Designing a minibinder for the Enterocin A immunity protein

Target, the Enterocin A immunity protein from Enterococcus: MGNAAEEKVLLLLQGIEENLAKEATATKVYSILKSAIIELSAPKIHGLQFKALLHDLLQKINIEIGLNGLKLDDDSQNKWNELEALYFEGLGSWAKSTTLARVLGSQQ

Starting binder: SDEEDAEYAYYYFKRLILLYFAYYEEDGEEEDEDDEKRVIRKIIKFFKRLKKEAKDKKIRRILDFLIGELEEALD

Computed backbone of the complex, before any changes:
């Protein structure tokens, strides 16, 4: 992930943090996000270290949404979706996988 | 509604699959069938752990469905 994309990710996360700060001061999600922004903002954190920290954050929040029913406001949800789109640009050759397409297109 | 909650969970669990593939993508290397299967095995292990934490029957059913689809991809 390049420096320009990293800067966009941080701006999106800061926007989500700002929205959450207005609604609740003690939520688990706010605490997770606040800690992640501090780590990702550290001057030496770029490239693979940034990707690893961002992956951990994205995983934690997707779990909260899918498993525990986390609800973001509309603005925060839009920012989250844009952030994930930036991360998924890193799929590389996996974007053409027929196996992945089948699993993601499956119906229950 | 229950249908909306299930659809929401299903969408985000599929996003977790994408997260794993994006994380394990190696720059400058071609990915082959063995590399793909290694990532799939990691995802199956992860979803089995999530299932242990899931209390809602609908959520557990969705995880079971996705685990089954991923296991078929390993054949």
């Amino acid at each position: 992930m390049g420096n320009a994309a990293e800067e966009k990710v941080l701006l999106l996360l800061q926007g989500i943090e700002e929205n959450l700060a207005k609604e609740a001061t003690a939520t688990k999600v706010y605490s997770i996000l606040k800690s992640a922004i501090i780590e990702l903002s550290a001057p030496k954190i770029h490239g693979l270290q940034f990707k690893a920290l961002l992956h951990d954050l994205l995983q934690k929040i997707n779990i909260e949404i899918g498993l525990n029913g986390l609800k973001l406001d509309d603005d925060s949800q839009n920012k989250w979706n844009e952030l994930e789109a930036l991360y998924f640009e890193g799929l590389g050759s996996w974007a053409k996988s027929t196996t992945l397409a089948r699993v993601l297109g499956s119906q229950q | 509604s229950d249908e909306e909650d299930a659809e929401y969970a299903y969408y985000y669990f599929k996003r977790l699959i994408l997260l794993y593939f994006a994380y394990y993508e190696e720059d400058g290397e071609e990915e082959d069938e063995d590399d793909e299967k290694r990532v799939i095995r990691k995802i199956i292990k992860f979803f089995k752990r999530l299932k242990k934490e899931a209390k809602d029957k609908k959520i557990r059913r969705i995880l079971d469905f996705l685990i089954g689809e991923l296991e078929e991809a390993l054949d």

All structures and binding outcomes here come from computer predictions, not measurements.

1. Q: What does Leu19Val/Arg60Lys do to the starting binder? A: Predicted binding is about the same. In the binder's first helix, the shorter valine still meets target Leu58 and Phe88 but loses Tyr87, so some trimming seems tolerable. Position 60, in the third helix, makes no lasting contact either way. The starting binder remains the best design so far.

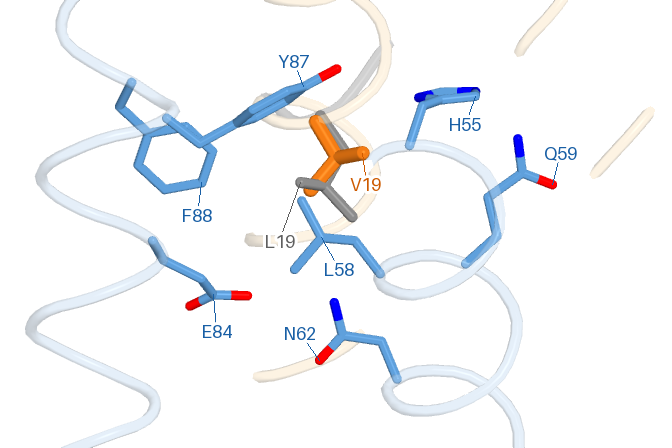
Leu19Val near target Leu58, Tyr87 and Phe88, with the old side chain gray, the new one orange and target residues blue. Dashes in these pictures mark polar contacts in a single prediction; the description keeps to bonds found in a majority of the models.

2. Q: How does Leu19Val/Ala22Glu/Glu26Pro fare? A: It is expected to hurt. Glu22, in the first helix, forms a salt bridge with target Lys51, and the loop residue Pro26 reaches target Ser93 and Trp94. However, binder Glu25 and Glu36 lose touch with that tryptophan. Since Leu19Val was tolerated before, suspicion falls on the other mutations, perhaps on proline stiffening the loop.

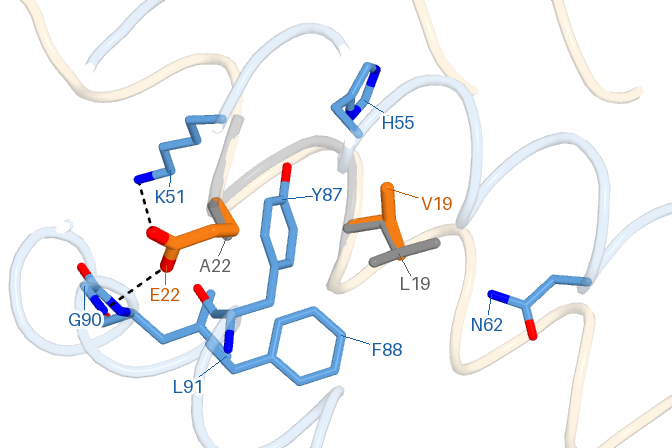
Ala22Glu and Leu19Val beside target Lys51, His55, Tyr87 and Phe88.

3. Q: What follows from Ala9Ile/Tyr12Phe/Phe13Val, all in the first helix? A: Predicted binding is far weaker, and the complex cannot be modelled reliably. Binder Ala9 and Phe13 lay against target Gly66, where fit may be sensitive to side-chain shape. Phe12 also lacks the hydroxyl suited to Tyr12's hydrogen bond with target Gln77. Any of these could matter.

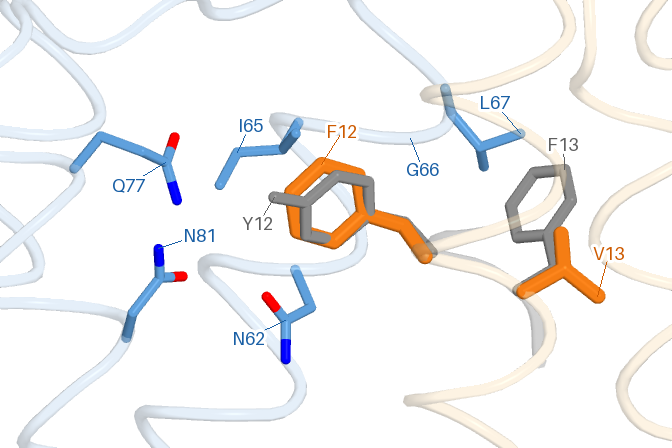
Tyr12Phe and Phe13Val near target Ile65, Gly66 and Gln77.

4. Q: What about Arg15Lys/Ala22Met/Phe46Trp? A: This candidate is expected to reduce affinity sharply, and its placement is uncertain. In the first helix, Arg15 paired with target Glu84 while Ala22 sat against target Tyr87 and Leu91. In the second, Phe46 met target Gln59 and Ile63. Lysine's shorter reach or the added bulk might be responsible.

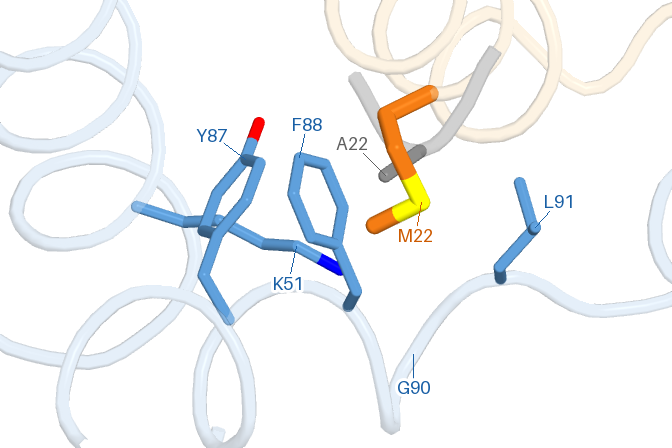
Ala22Met near target Lys51, Tyr87 and Leu91.

5. Q: How does Tyr8His/Phe46Leu/Asp56Lys compare? A: Predicted binding is far stronger. Early in the first helix, His8 trades tyrosine's hydrogen bond with target Gln77 for bonds to the backbone of target Ile65 and Leu70. The compact polar ring may suit this helix end and loop. Leu46 only grazes the target, and loop position 56 stays clear. The mutations share the credit and are carried forward in the new best design so far.

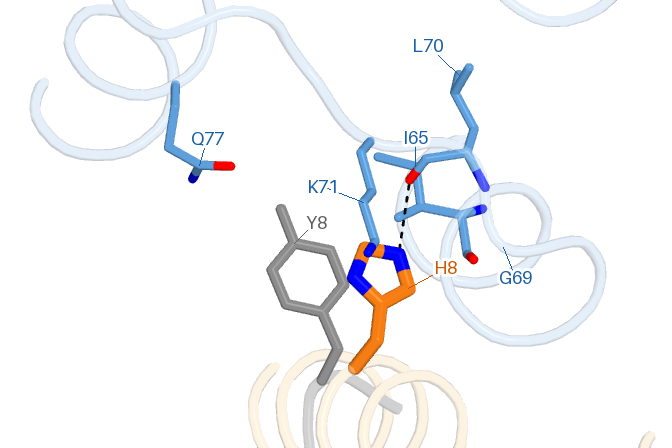
Tyr8His among target Ile65, Gly69, Leu70, Lys71 and Gln77.

6. Q: What is the effect of Tyr23Phe/Ala54Val/Ala73Gly? A: No real change in affinity is predicted. Phe23, in the first helix, keeps tyrosine's contacts with target Lys51, Ala52 and His55, suggesting that the ring matters more than the hydroxyl. Binder positions 54, in a loop, and 73, in the third helix, only brush the target. Nothing is kept.

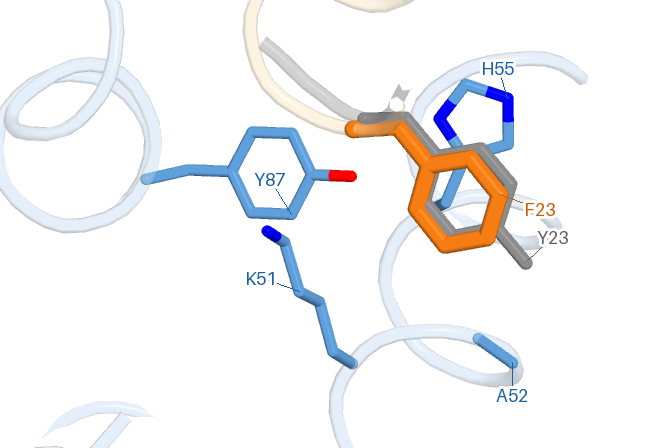
Tyr23Phe beside target Lys51, Ala52, His55 and Tyr87.

7. Q: Where does Tyr12Lys/Phe21Leu/Leu50Gly lead? A: It is expected to hurt badly, leaving no trustworthy model of the complex. The first helix gives up Tyr12, which met target Asn62, Ile65 and Gln77, and Phe21, which met target Trp94 and Leu100. Glycine removes the side chain covering target Ile63 and Leu67 and may loosen the binder's second helix.

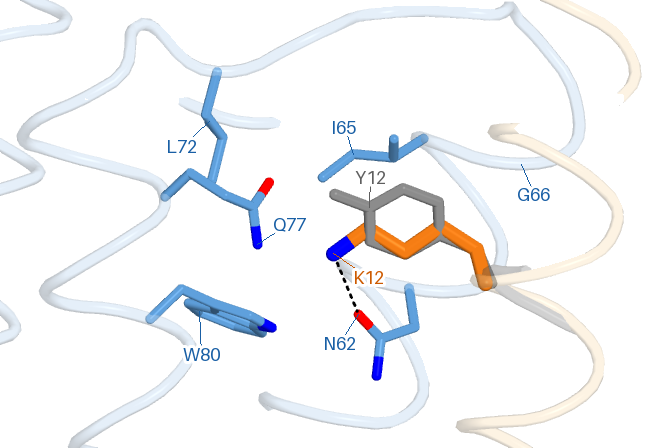
Tyr12Lys near target Asn62, Ile65 and Gln77.

8. Q: How does the binder respond to His8Phe/Arg15Met/Ile40Ala? A: Predicted binding is much weaker. Phe8 cannot reproduce histidine's hydrogen bonds and touches only target Lys71. Met15 stays beside target Glu84 but has no charge for a salt bridge. Position 40, in the second helix, is marginal to the interface, so the lost polar contacts are the likelier explanation.

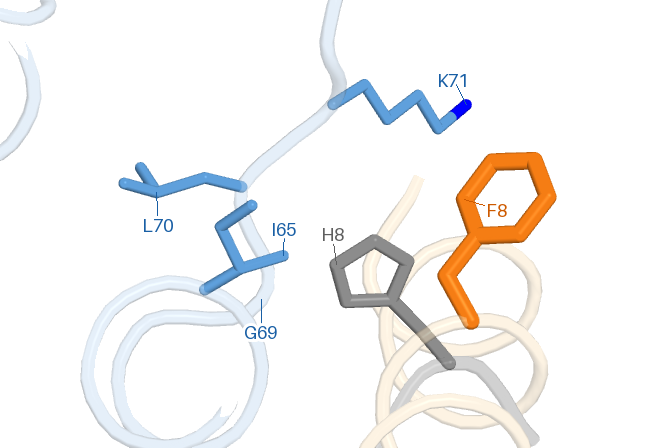
His8Phe near target Ile65, Gly69, Leu70 and Lys71.

9. Q: What happens with Leu18Arg/Leu19His/Glu31Met? A: A large drop in affinity is expected. Arg18, in the first helix, puts a charge among hydrophobic target residues Phe88, Trp94 and Leu104. His19 keeps leucine's neighbours and adds hydrogen bonds to target Asn62 and Glu84. In the loop, Met31 loses glutamate's contact with target Trp94. The charge in a greasy patch is a plausible cause.

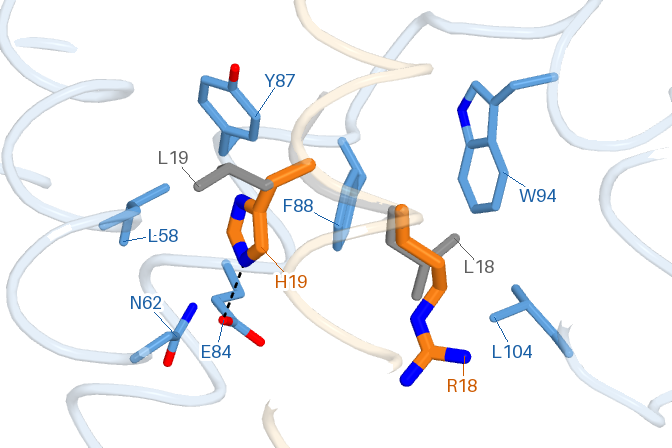
Leu18Arg and Leu19His among target Asn62, Glu84, Phe88, Trp94 and Leu104.

10. Q: And Tyr10Met/Leu19His/Tyr24Ile, all in the first helix? A: Predicted binding hardly moves, and the candidate is not retained. His19 again bonds to target Asn62 and Glu84, while binder positions 10 and 24 make little or no contact. Histidine therefore seems acceptable, pointing to Leu18Arg or Glu31Met in the previous candidate.

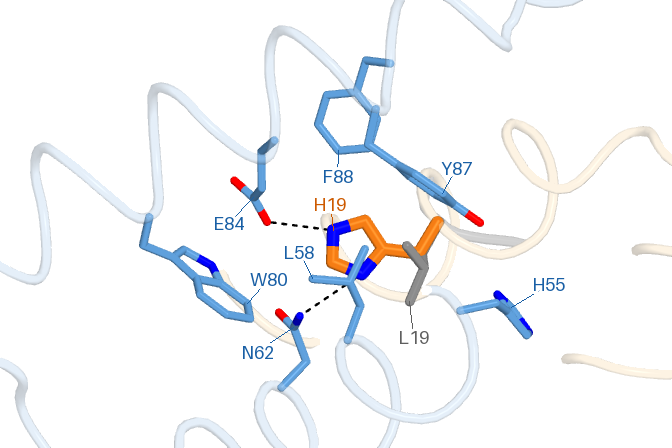
Leu19His near target Leu58, Asn62, Glu84, Tyr87 and Phe88.

11. Q: What comes of Leu19Met/Leu46Val/Ile59Leu? A: The combination is expected to reduce affinity. Met19 gains target His55 and Gln59 but leaves Phe88, Val46 loses contact, and Leu59 in the third helix settles against target Leu67. Elsewhere, binder His8 loses its bonds to the target backbone, which may reflect a less favorable seating of the first helix.

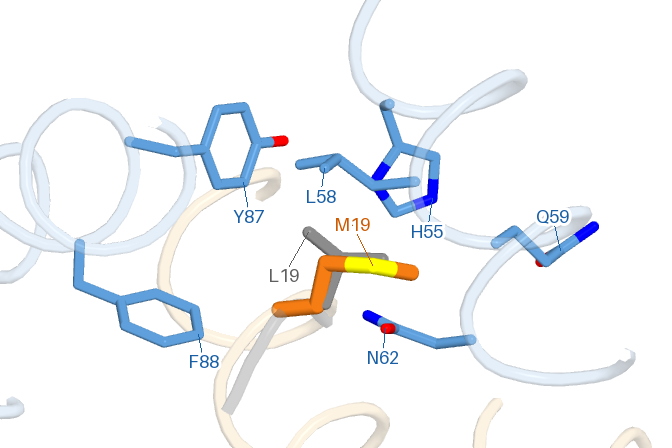
Leu19Met near target His55, Leu58, Gln59, Tyr87 and Phe88.

12. Q: What does Ala22Glu/Glu31Tyr/Leu50Val bring? A: It is expected to enhance affinity and becomes the best design so far. Tyr31 spreads its ring along target Trp94, Lys96 and Ser97, while Val50 still covers target Ile63 and Leu67. Glu22 bonds to the backbone of target Glu89, despite their like charges. Because Ala22Glu also appeared in a weaker candidate, its value is uncertain, and the broader loop contact may contribute.

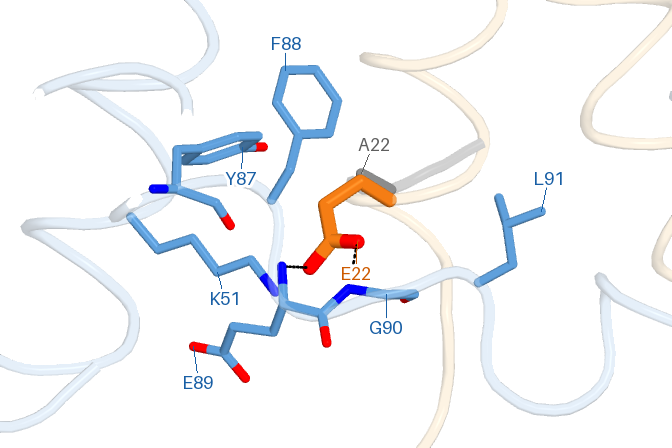
Ala22Glu near target Lys51, Tyr87, Phe88 and Glu89.

13. Q: How does Leu16Val/Tyr20Glu, in the first helix, perform? A: It is expected to help, and both mutations join the best design so far. Val16 keeps target Asn62 but releases Gln59 and Ile63. Glu20 hydrogen-bonds to target His55 as well as Gln59, whereas tyrosine bonded only to Gln59. A carboxylate may suit this polar patch, though neither mutation is tested alone.

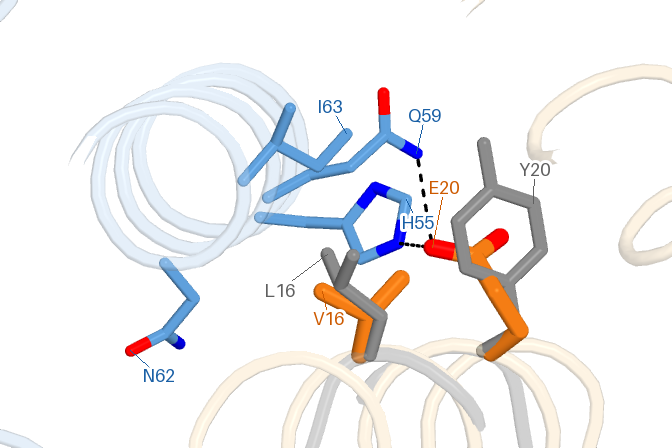
Leu16Val and Tyr20Glu facing target His55, Gln59, Asn62 and Ile63.

14. Q: What results from Arg15Asn/Tyr23Phe/Glu36Phe? A: Predicted binding is weaker. Asn15 bonds to target Asn62 but gives up the salt bridge to Glu84. In the second helix, Phe36 lies against target Trp94, Thr99 and Leu100 but forfeits the hydrogen bond to Ser97. Phe23 keeps tyrosine's contacts, so the polar losses probably outweigh the added packing.

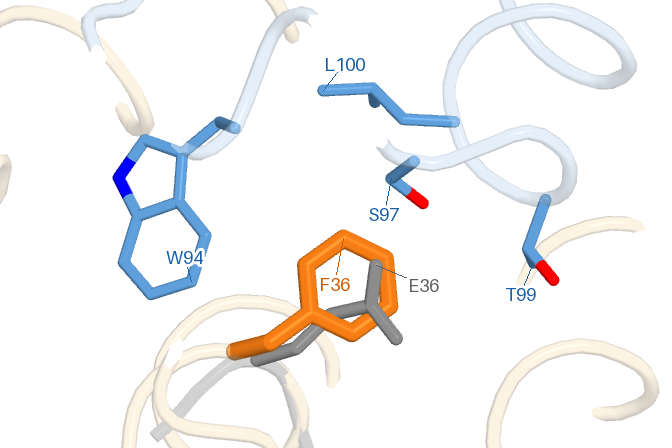
Glu36Phe near target Trp94, Ser97, Thr99 and Leu100.

15. Q: How does Phe21Met/Glu36Ala turn out? A: The pair is expected to hurt. Met21 still touches target Trp94 and Leu100, but the backbone hydrogen bond to Trp94 disappears. Ala36 cannot bond to target Ser97. A flexible chain may hold this region less well than a ring, although the two effects cannot be separated.

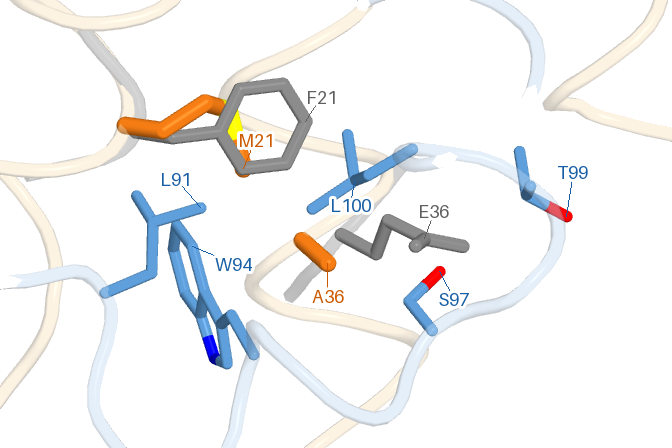
Phe21Met and Glu36Ala near target Trp94, Ser97 and Leu100.

16. Q: What does Phe21Leu/Leu46Tyr do? A: Predicted binding is much weaker. Leu21 retains target Leu100 but loses Trp94 altogether, and the bulkier Tyr46 meets target Ile63 but no longer Gln59. Binder Glu22 also loses the salt bridge to target Lys51 that it makes in the best design so far. Losing the aromatic contact with the tryptophan is a likely contributor.

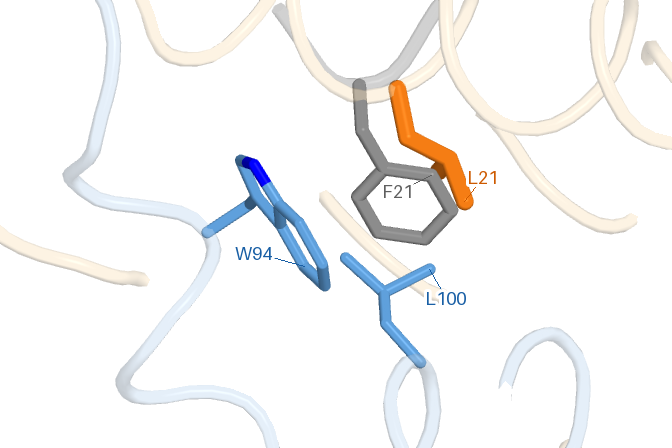
Phe21Leu beside target Trp94 and Leu100.

The best design overall is candidate 13, with far stronger predicted binding than the start. It carries Tyr8His/Leu16Val/Tyr20Glu/Ala22Glu/Glu31Tyr/Phe46Leu/Leu50Val/Asp56Lys.

Final binder: SDEEDAEHAYYYFKRVILLEFEYYEEDGEEYDEDDEKRVIRKIIKLFKRVKKEAKKKKIRRILDFLIGELEEALD

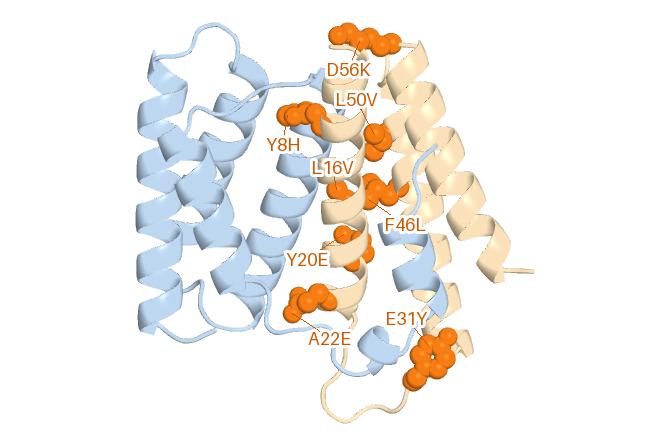
The final complex, with the target pale blue, the binder pale orange and side chains that differ from the start as orange spheres.

The predictions favor an interface carried mainly by the binder's first helix, with the caution that mutations were always tested in groups. Its polar partners are His8 for the target backbone around Leu70, Tyr12 for target Gln77, Arg15 for target Glu84, and Glu20 for target His55 and Gln59. Its hydrophobic contacts include Leu18 against target Phe88, Leu91 and Leu104, and the ring of Phe21 against target Trp94. Binder Tyr31 and Glu36 also flank that tryptophan, with Glu36 bonding to target Ser97.

Modest hydrophobic side chains suit binder positions 16, 46 and 50. Position 19 appears to accept leucine, valine or histidine, and position 23 tyrosine or phenylalanine. The predictions argue against replacing binder Tyr12, Arg15, Phe21 or Glu36, and more tentatively against phenylalanine at 8, a charge at 18, a large ring at 46 or glycine at 50.